# Designing a minibinder for a bacterial DUF1398 domain-containing protein

Target sequence: MESKIVADAARATLDGSIPFSEVVRRLLETGVEYYHVDYVALQKTYYSASGEVIKTPIHYDDLPSVASEFNLEKLRAAIFDSQQNGQHYRDFTKRAMNAGVQGYIAFLRGKRVTYWGRGGDQHIEWFPGAKPQNA

Starting minibinder: SREMTPAERREIERLLRRARRLLDRAERRIERLARRGPSPEIERAAREVRRLKNKLGWLFLDLLDPVDVDKLLRDAREHFRFARDFERQVAAMP

Folding the sequences together gives this model.
């Protein structure tokens, strides 16, 4: 897992310069198995299968507080716009926090993202084409 | 859960590579038009090319480890048609 590749992918996400599918491709190629986005700590943490860890900051300003109530409808609308309407990651971040998302884990090998609220509510969003028929 | 045949893999790869070329061409034209001045139409086209490129990326990733071969075939064919139609629309922008 190369720190420069991880840091570059993290910055490109924050800059809105590449789509999430390209972020996933780059991170998989350098050996990232999953990563955590913590909107309260403003930090991303990347993990390899061999136990390597890389931390990168989320250096956005002017973010809202994470809403106390988890609003699945607002979260799904924000996800839809990122997938279908080219939404910049800064806008997704604000909308996710307003929907009560305190953080999420992108499971690259597991082909899904799990979002959490402040009370432990969660939502699983499968990568396009990855959802098992019985899940 | 069935295995992808070599012929199916070749077809999907060809469709996705052609979609990529079409979307890259459309993106370059949108960038040229944007340099002449922003407009709501150009901004909508810029969002659409980002959306189509993101979906293309997911299809390439799915091809590496396919979950549902029949769905991937349908999606690749559909995406090629969308990319082709979009490139034609962008090419016609004055």
């Amino acid at each position: 897992m190369e720190s420069k590749i991880v840091a570059d992918a993290a910055r490109a996400t924050l800059d809105g310069s590449i789509p999430f599918s390209e972020v996933v491709r780059r991170l998989l190629e350098t050996g990232v198995e999953y990563y955590h986005v913590d909107y309260v700590a403003l930090q991303k943490t990347y993990y390899s299968a061999s136990g390597e860890v890389i931390k990168t900051p989320i250096h956005y300003d002017d973010l809202p507080s994470v809403a106390s109530e988890f609003n699945l409808e607002k979260l799904r609308a924000a996800i839809f716009d990122s997938q279908q309407n080219g939404q910049h990651y800064r806008d997704f971040t604000k909308r996710a926090m307003n929907a009560g998302v305190q953080g999420y884990i992108a499971f690259l090998r597991g082909k899904r993202v799990t979002y959490w609220g402040r009370g432990g509510d969660q939502h699983i969003e499968w990568f396009p084409g990855a959802k098992p028929q019985n899940a | 859960s069935r295995e992808m045949t070599p012929a199916e893999r070749r077809e999907i790869e060809r469709l996705l590579r052609r979609a990529r070329r079409l979307l890259d061409r459309a993106e370059r034209r949108i960038e040229r038009l944007a340099r002449r001045g922003p407009s709501p139409e150009i901004e909508r086209a810029a969002r659409e090319v980002r959306r189509l490129k993101n979906k293309l990326g997911w299809l390439f990733l799915d091809l590496l480890d396919p979950v549902d071969v029949d769905k991937l075939l349908r999606d690749a064919r559909e995406h090629f048609r969308f990319a082709r139609d979009f490139e034609r629309q962008v090419a016609a922008m004055p």

All structures and binding effects described here are computed, not measured.

## 1. What does Val67Thr do?

Val67, in a binder loop, rests against the target's Ala130. With threonine there, computed binding holds steady, so the starting design remains the current lead. Thr67 keeps that contact and adds a hydrogen bond to the target's Lys111, but small losses elsewhere may offset it.

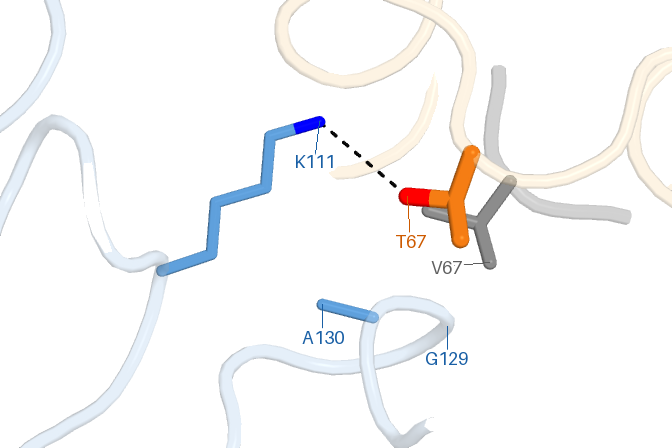
Val67Thr near target Lys111 and Ala130, with the old side chain in gray, the new one in orange and target residues in blue. In every panel, a dashed line is a polar contact in that particular model; the description keeps to bonds found in a majority of the models.

## 2. How does Gly57Ala + Leu61Lys fare?

In the binder's second helix, Gly57 grazes the target's Ser21, while Leu61 lies against Ser21, Val24 and Arg25. Computed binding goes down sharply, and the pair is dropped. No reliable bound arrangement emerges. Lysine may be repelled by Arg25, or alanine's methyl group may crowd Ser21.

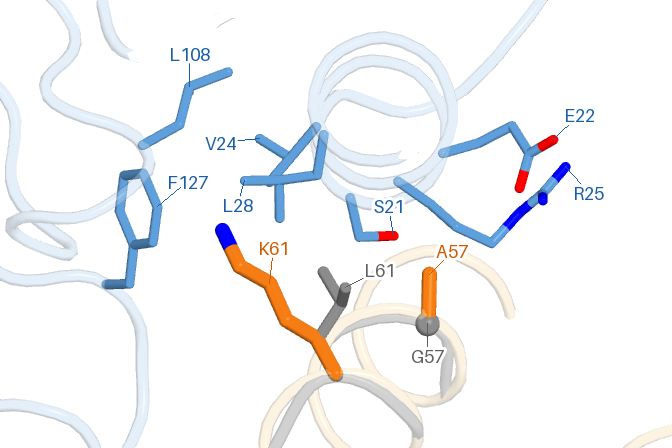
Gly57Ala + Leu61Lys overlaid on the earlier design's pose, near target Ser21, Val24 and Arg25.

## 3. What about Arg47Gln + Arg50Ser?

These second-helix arginines only brush the target's Asn85 and Gly86, respectively. The prediction is essentially unchanged, and the current lead stays. Neither replacement makes a lasting contact, suggesting that the arginines contribute little here.

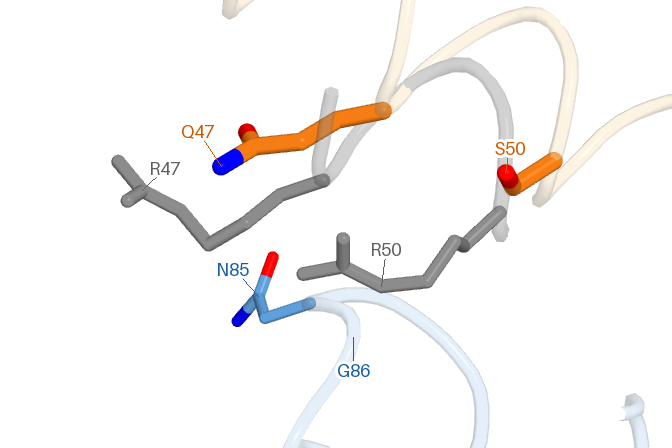
Arg47Gln + Arg50Ser beside target Asn85 and Gly86.

## 4. What happens with Asn54Ser?

Asn54, also in the second helix, sits against the target's Pro19 and forms several hydrogen bonds with Ser21. This design comes out behind in the prediction and is set aside. Ser54 hardly reaches Ser21, and binder Trp58 loses touch with target Val24. Serine is probably too short to sustain the hydrogen-bond network.

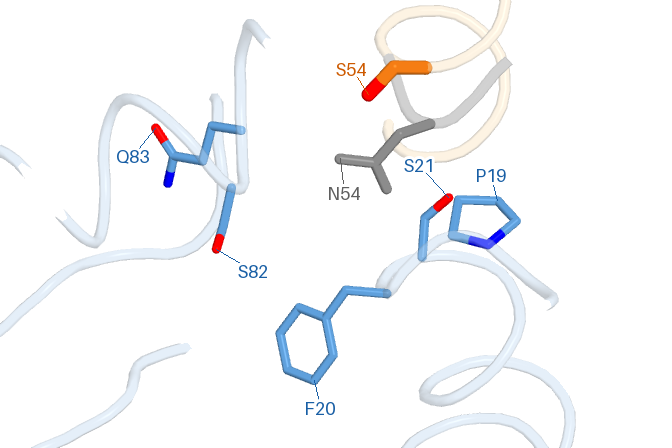
Asn54Ser with target Pro19, Ser21 and Gln83.

## 5. Does Arg47Asn make a difference?

Arg47 has just a glancing contact with the target's Asn85. Computed binding stays level, so the mutation is not kept. Asn47 finds no steady partner, consistent with a tolerant position at the edge of the interface.

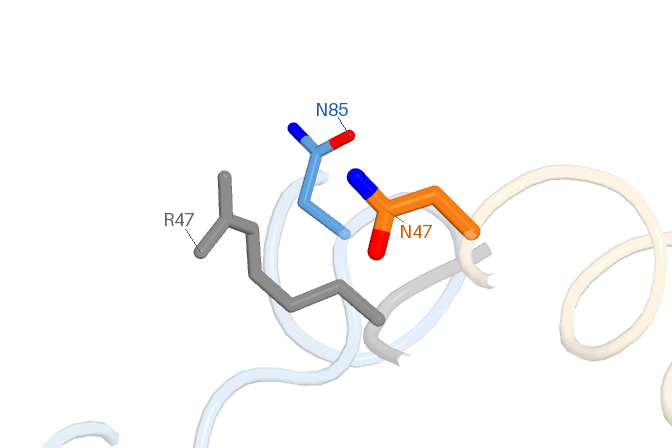
Arg47Asn next to target Asn85.

## 6. Where does Val67Asp + Asp70Gly land?

Val67 touches the target's Ala130, whereas Asp70, in the binder's third helix, has no regular target contact. Computed binding goes down, leaving the current lead in place. Asp67 trades Ala130 for a salt bridge to the target's Lys111. Burying that charge could be costly, or glycine could loosen the helix; the contacts alone don't explain the drop.

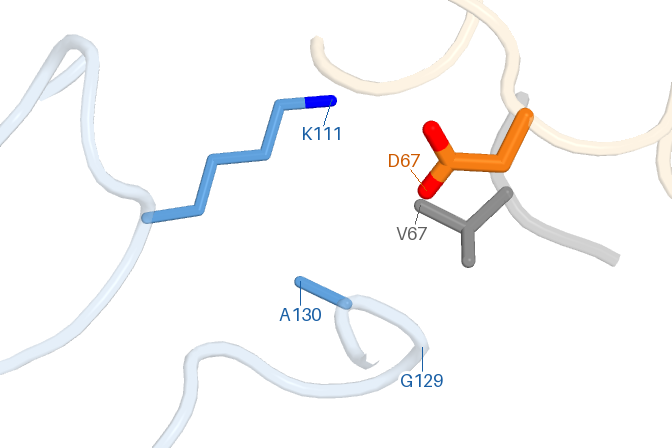
Val67Asp near target Lys111, Gly129 and Ala130.

## 7. What does Arg50Gln change?

Arg50 skims the target's Gly86. The design comes out even in the prediction and is not adopted. Like serine before it, glutamine makes no lasting contact, so a positive charge seems unnecessary here.

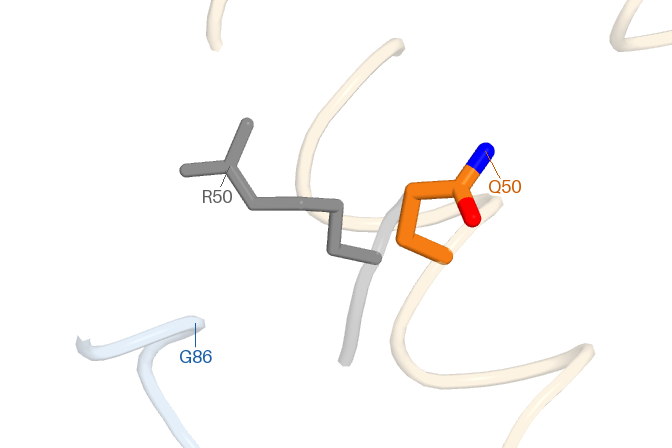
Arg50Gln beside target Gly86.

## 8. How does Asn54Asp + Trp58Tyr compare?

Asn54 hydrogen-bonds to the target's Ser21. One helical turn along, Trp58 nestles among target Phe20, Ser21, Val24, Phe127 and Pro128. The pair comes out behind in the prediction and is discarded.

Asp54 preserves asparagine's contacts, but Tyr58 misses Val24. The salt bridge to target Lys111 also shifts from binder Asp65 to Asp62. Tyrosine may fill the hydrophobic patch less fully, though the new charge at 54 could share the blame.

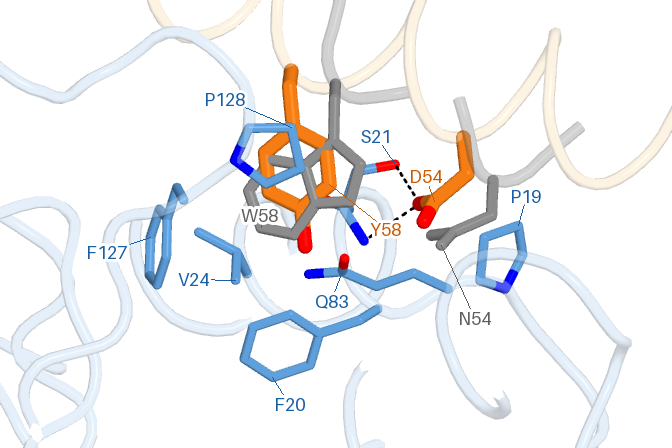
Asn54Asp + Trp58Tyr among target Pro19, Phe20, Ser21, Val24, Phe127 and Pro128.

## 9. What comes of Arg50Phe + Asp62Trp?

Near opposite ends of the second helix's binding face, Arg50 and Asp62 scarcely touch the target's Gly86 and Gly129, respectively. Computed binding goes up, and this design becomes the current lead.

Phe50 lies across target Gln84, Asn85 and Gly86. Trp62 contacts target Lys111, Phe127, Gly129 and Ala130, and hydrogen-bonds to the backbone of Pro128. The rings likely bury surface that the charged residues left exposed, although their separate shares are unknown.

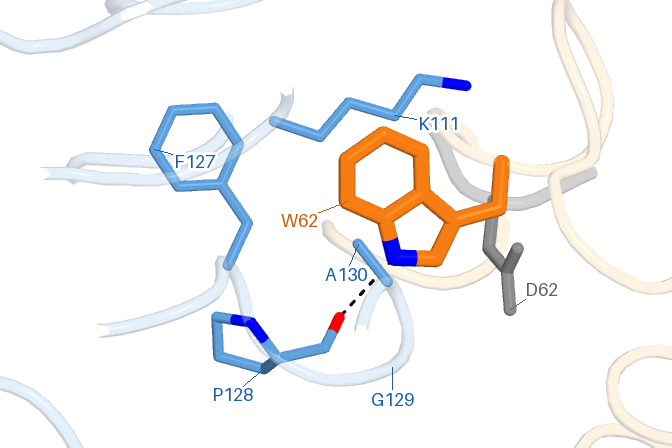
Asp62Trp with target Lys111, Phe127, Pro128, Gly129 and Ala130.

## 10. What is the effect of Trp58Tyr + Asp68His?

Trp58 covers the target's hydrophobic patch, and the binder's loop residue Asp68 grazes target Gln133. In the prediction, this design comes out behind the current lead, so neither mutation stays.

His68 contacts Pro132 and Gln133, with a hydrogen bond to the latter's backbone, but Tyr58 loses Phe20 and Val24. Both Tyr58 designs give up Val24, which points toward a need for the larger ring, though neither tests it alone.

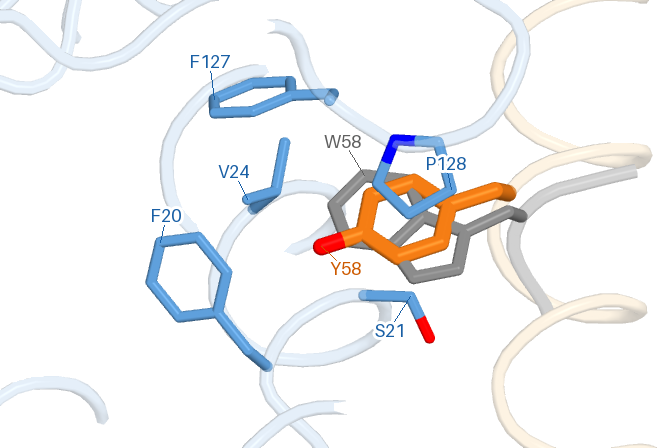
Trp58Tyr against target Phe20, Ser21, Val24, Phe127 and Pro128.

## 11. How does Arg51Lys + Leu61Asn turn out?

In the second helix, Arg51 leans on the target's Gln84, and Leu61 on Val24 and Arg25. Computed binding barely moves, and the current lead stands. Lys51 still reaches Gln84. Asn61 gives up Val24 but hydrogen-bonds to Arg25 and the Ser21 backbone, perhaps replacing hydrophobic contact with polar bonds of similar worth.

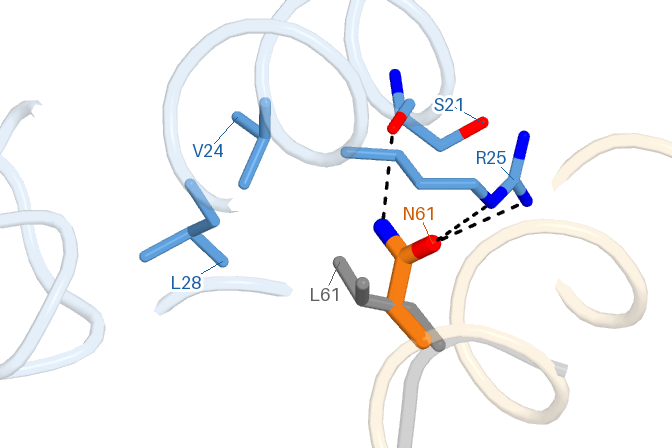
Leu61Asn near target Ser21, Val24 and Arg25.

## 12. What does Phe50Tyr bring?

Phe50 rests on the target's Gln84, Asn85 and Gly86. The two designs come out level in the prediction, and phenylalanine stays. Tyr50 touches the same residues, and its hydroxyl appears to add nothing.

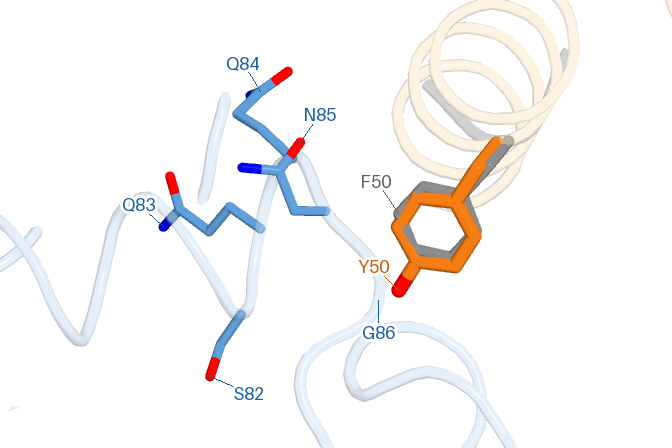
Phe50Tyr beside target Gln84, Asn85 and Gly86.

## 13. What happens with Phe50Gln + Trp58Val?

Phe50 covers the target surface around Gly86, while Trp58 spans the patch from Phe20 to Pro128. Computed binding goes down steeply, and the design is abandoned. The model cannot place this binder with confidence. Glutamine at 50 was tolerated earlier, so the likelier cause is valine being too small to fill tryptophan's space.

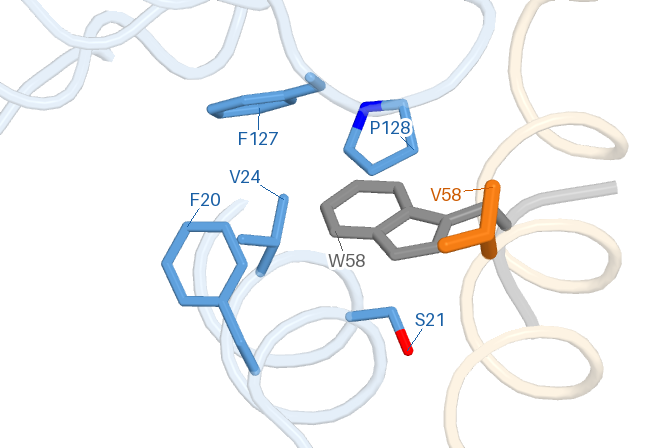
Trp58Val with target Phe20, Ser21, Val24, Phe127 and Pro128.

## 14. And Phe50Leu?

The Phe50 ring contacts target Gln84 through Gly86. Swapping it for leucine leaves computed binding about where it was, and the current lead is retained. Leu50 only brushes Gly86, so the ring's contacts seem dispensable. That hints that Trp62 supplied much of the gain in design 9.

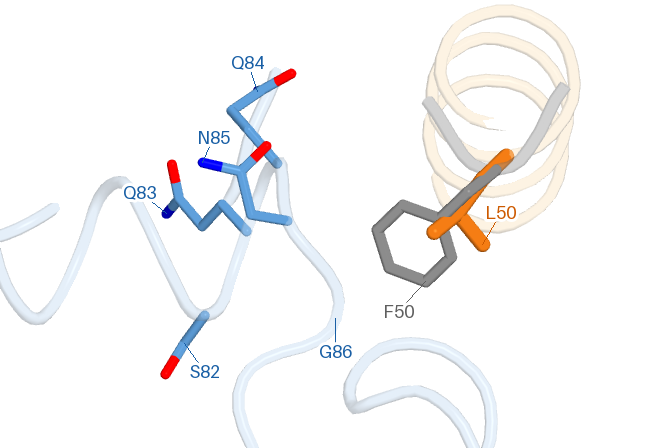
Phe50Leu near target Gln84, Asn85 and Gly86.

## 15. How does Leu61Val fare?

Leu61 sits against the target's Val24 and Arg25. Valine comes out ahead in the prediction and joins the current lead, alongside Phe50 and Trp62.

Val61 keeps both contacts. Binder Phe50 and Asn54 now reach target Pro19, and Asn54 gains a backbone hydrogen bond to Ser21, while a few others fall away, including Trp62's contact with target Lys111. The shorter side chain may let the helix settle more snugly.

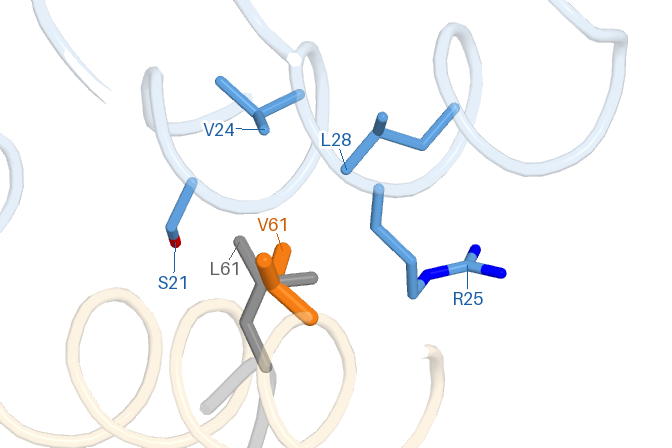
Leu61Val with target Ser21, Val24 and Arg25.

## 16. What does Glu31Ala + Trp62Met do?

Glu31, in the binder's first helix, has no steady target contact, and Trp62 by now rests only on the target's Pro128. Computed binding goes up, and both mutations are kept.

Ala31 remains off the interface, and Met62 holds on to Pro128. Binder Asn54 gains hydrogen bonds to the backbones of target Ser21 and Gln83, and binder Asp65 forms a salt bridge with target Lys111. Flexible methionine may make room for these, while alanine may stabilize its helix; the two effects cannot be separated.

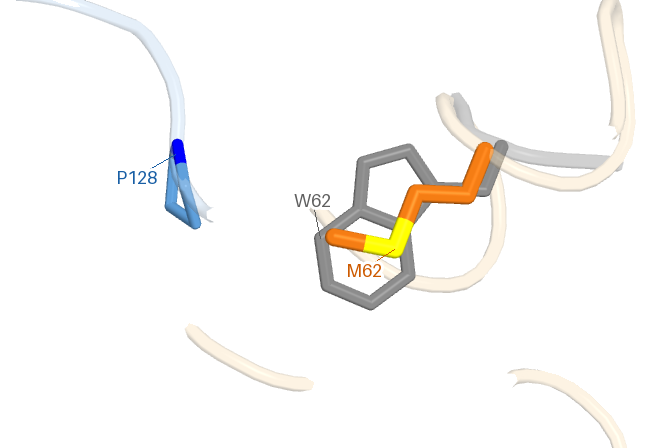
Trp62Met against target Pro128.

## What does this target want from a binder?

Design 16 is the best overall, far ahead of the start in the prediction and with a confidently modelled interface. It carries Glu31Ala + Arg50Phe + Asp62Met + Leu61Val.

Final sequence: SREMTPAERREIERLLRRARRLLDRAERRIARLARRGPSPEIERAAREVFRLKNKLGWLFVMLLDPVDVDKLLRDAREHFRFARDFERQVAAMP

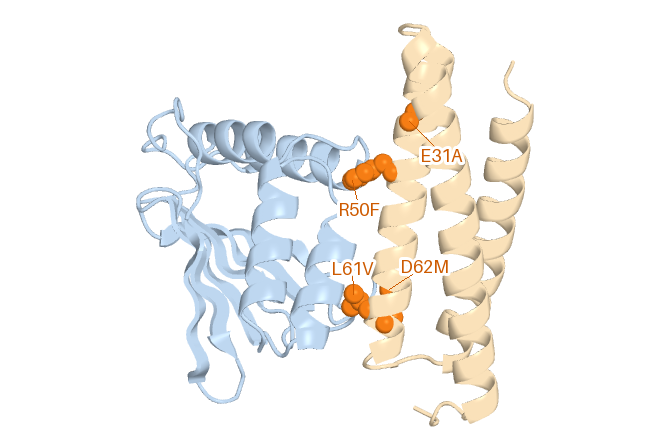
The final complex, with the target in pale blue, the binder in pale orange and side chains that differ from the start as orange spheres.

The predictions favor an interface built on the binder's second helix, with two anchors. Trp58 supplies a large aromatic ring for target Phe20, Val24, Phe127 and Pro128. Asn54 supplies a polar side chain long enough to sustain hydrogen bonds around target Ser21 and Gln83.

Next to these, the predictions favor compact valine at binder position 61, facing Val24 and Arg25, and a hydrophobic residue such as methionine at 62, facing Pro128. Binder Asp65 provides a negative charge for target Lys111. Binder positions 47 and 50 are forgiving, with phenylalanine, tyrosine and leucine performing alike at 50.

The clearest change to avoid is shortening Asn54 to serine. Smaller residues at 58, Gly57Ala + Leu61Lys and Val67Asp + Asp70Gly also lower computed binding, though all were tested only in pairs. An added hydrogen bond or salt bridge is not enough by itself: the predictions favor additions that leave both anchors well seated.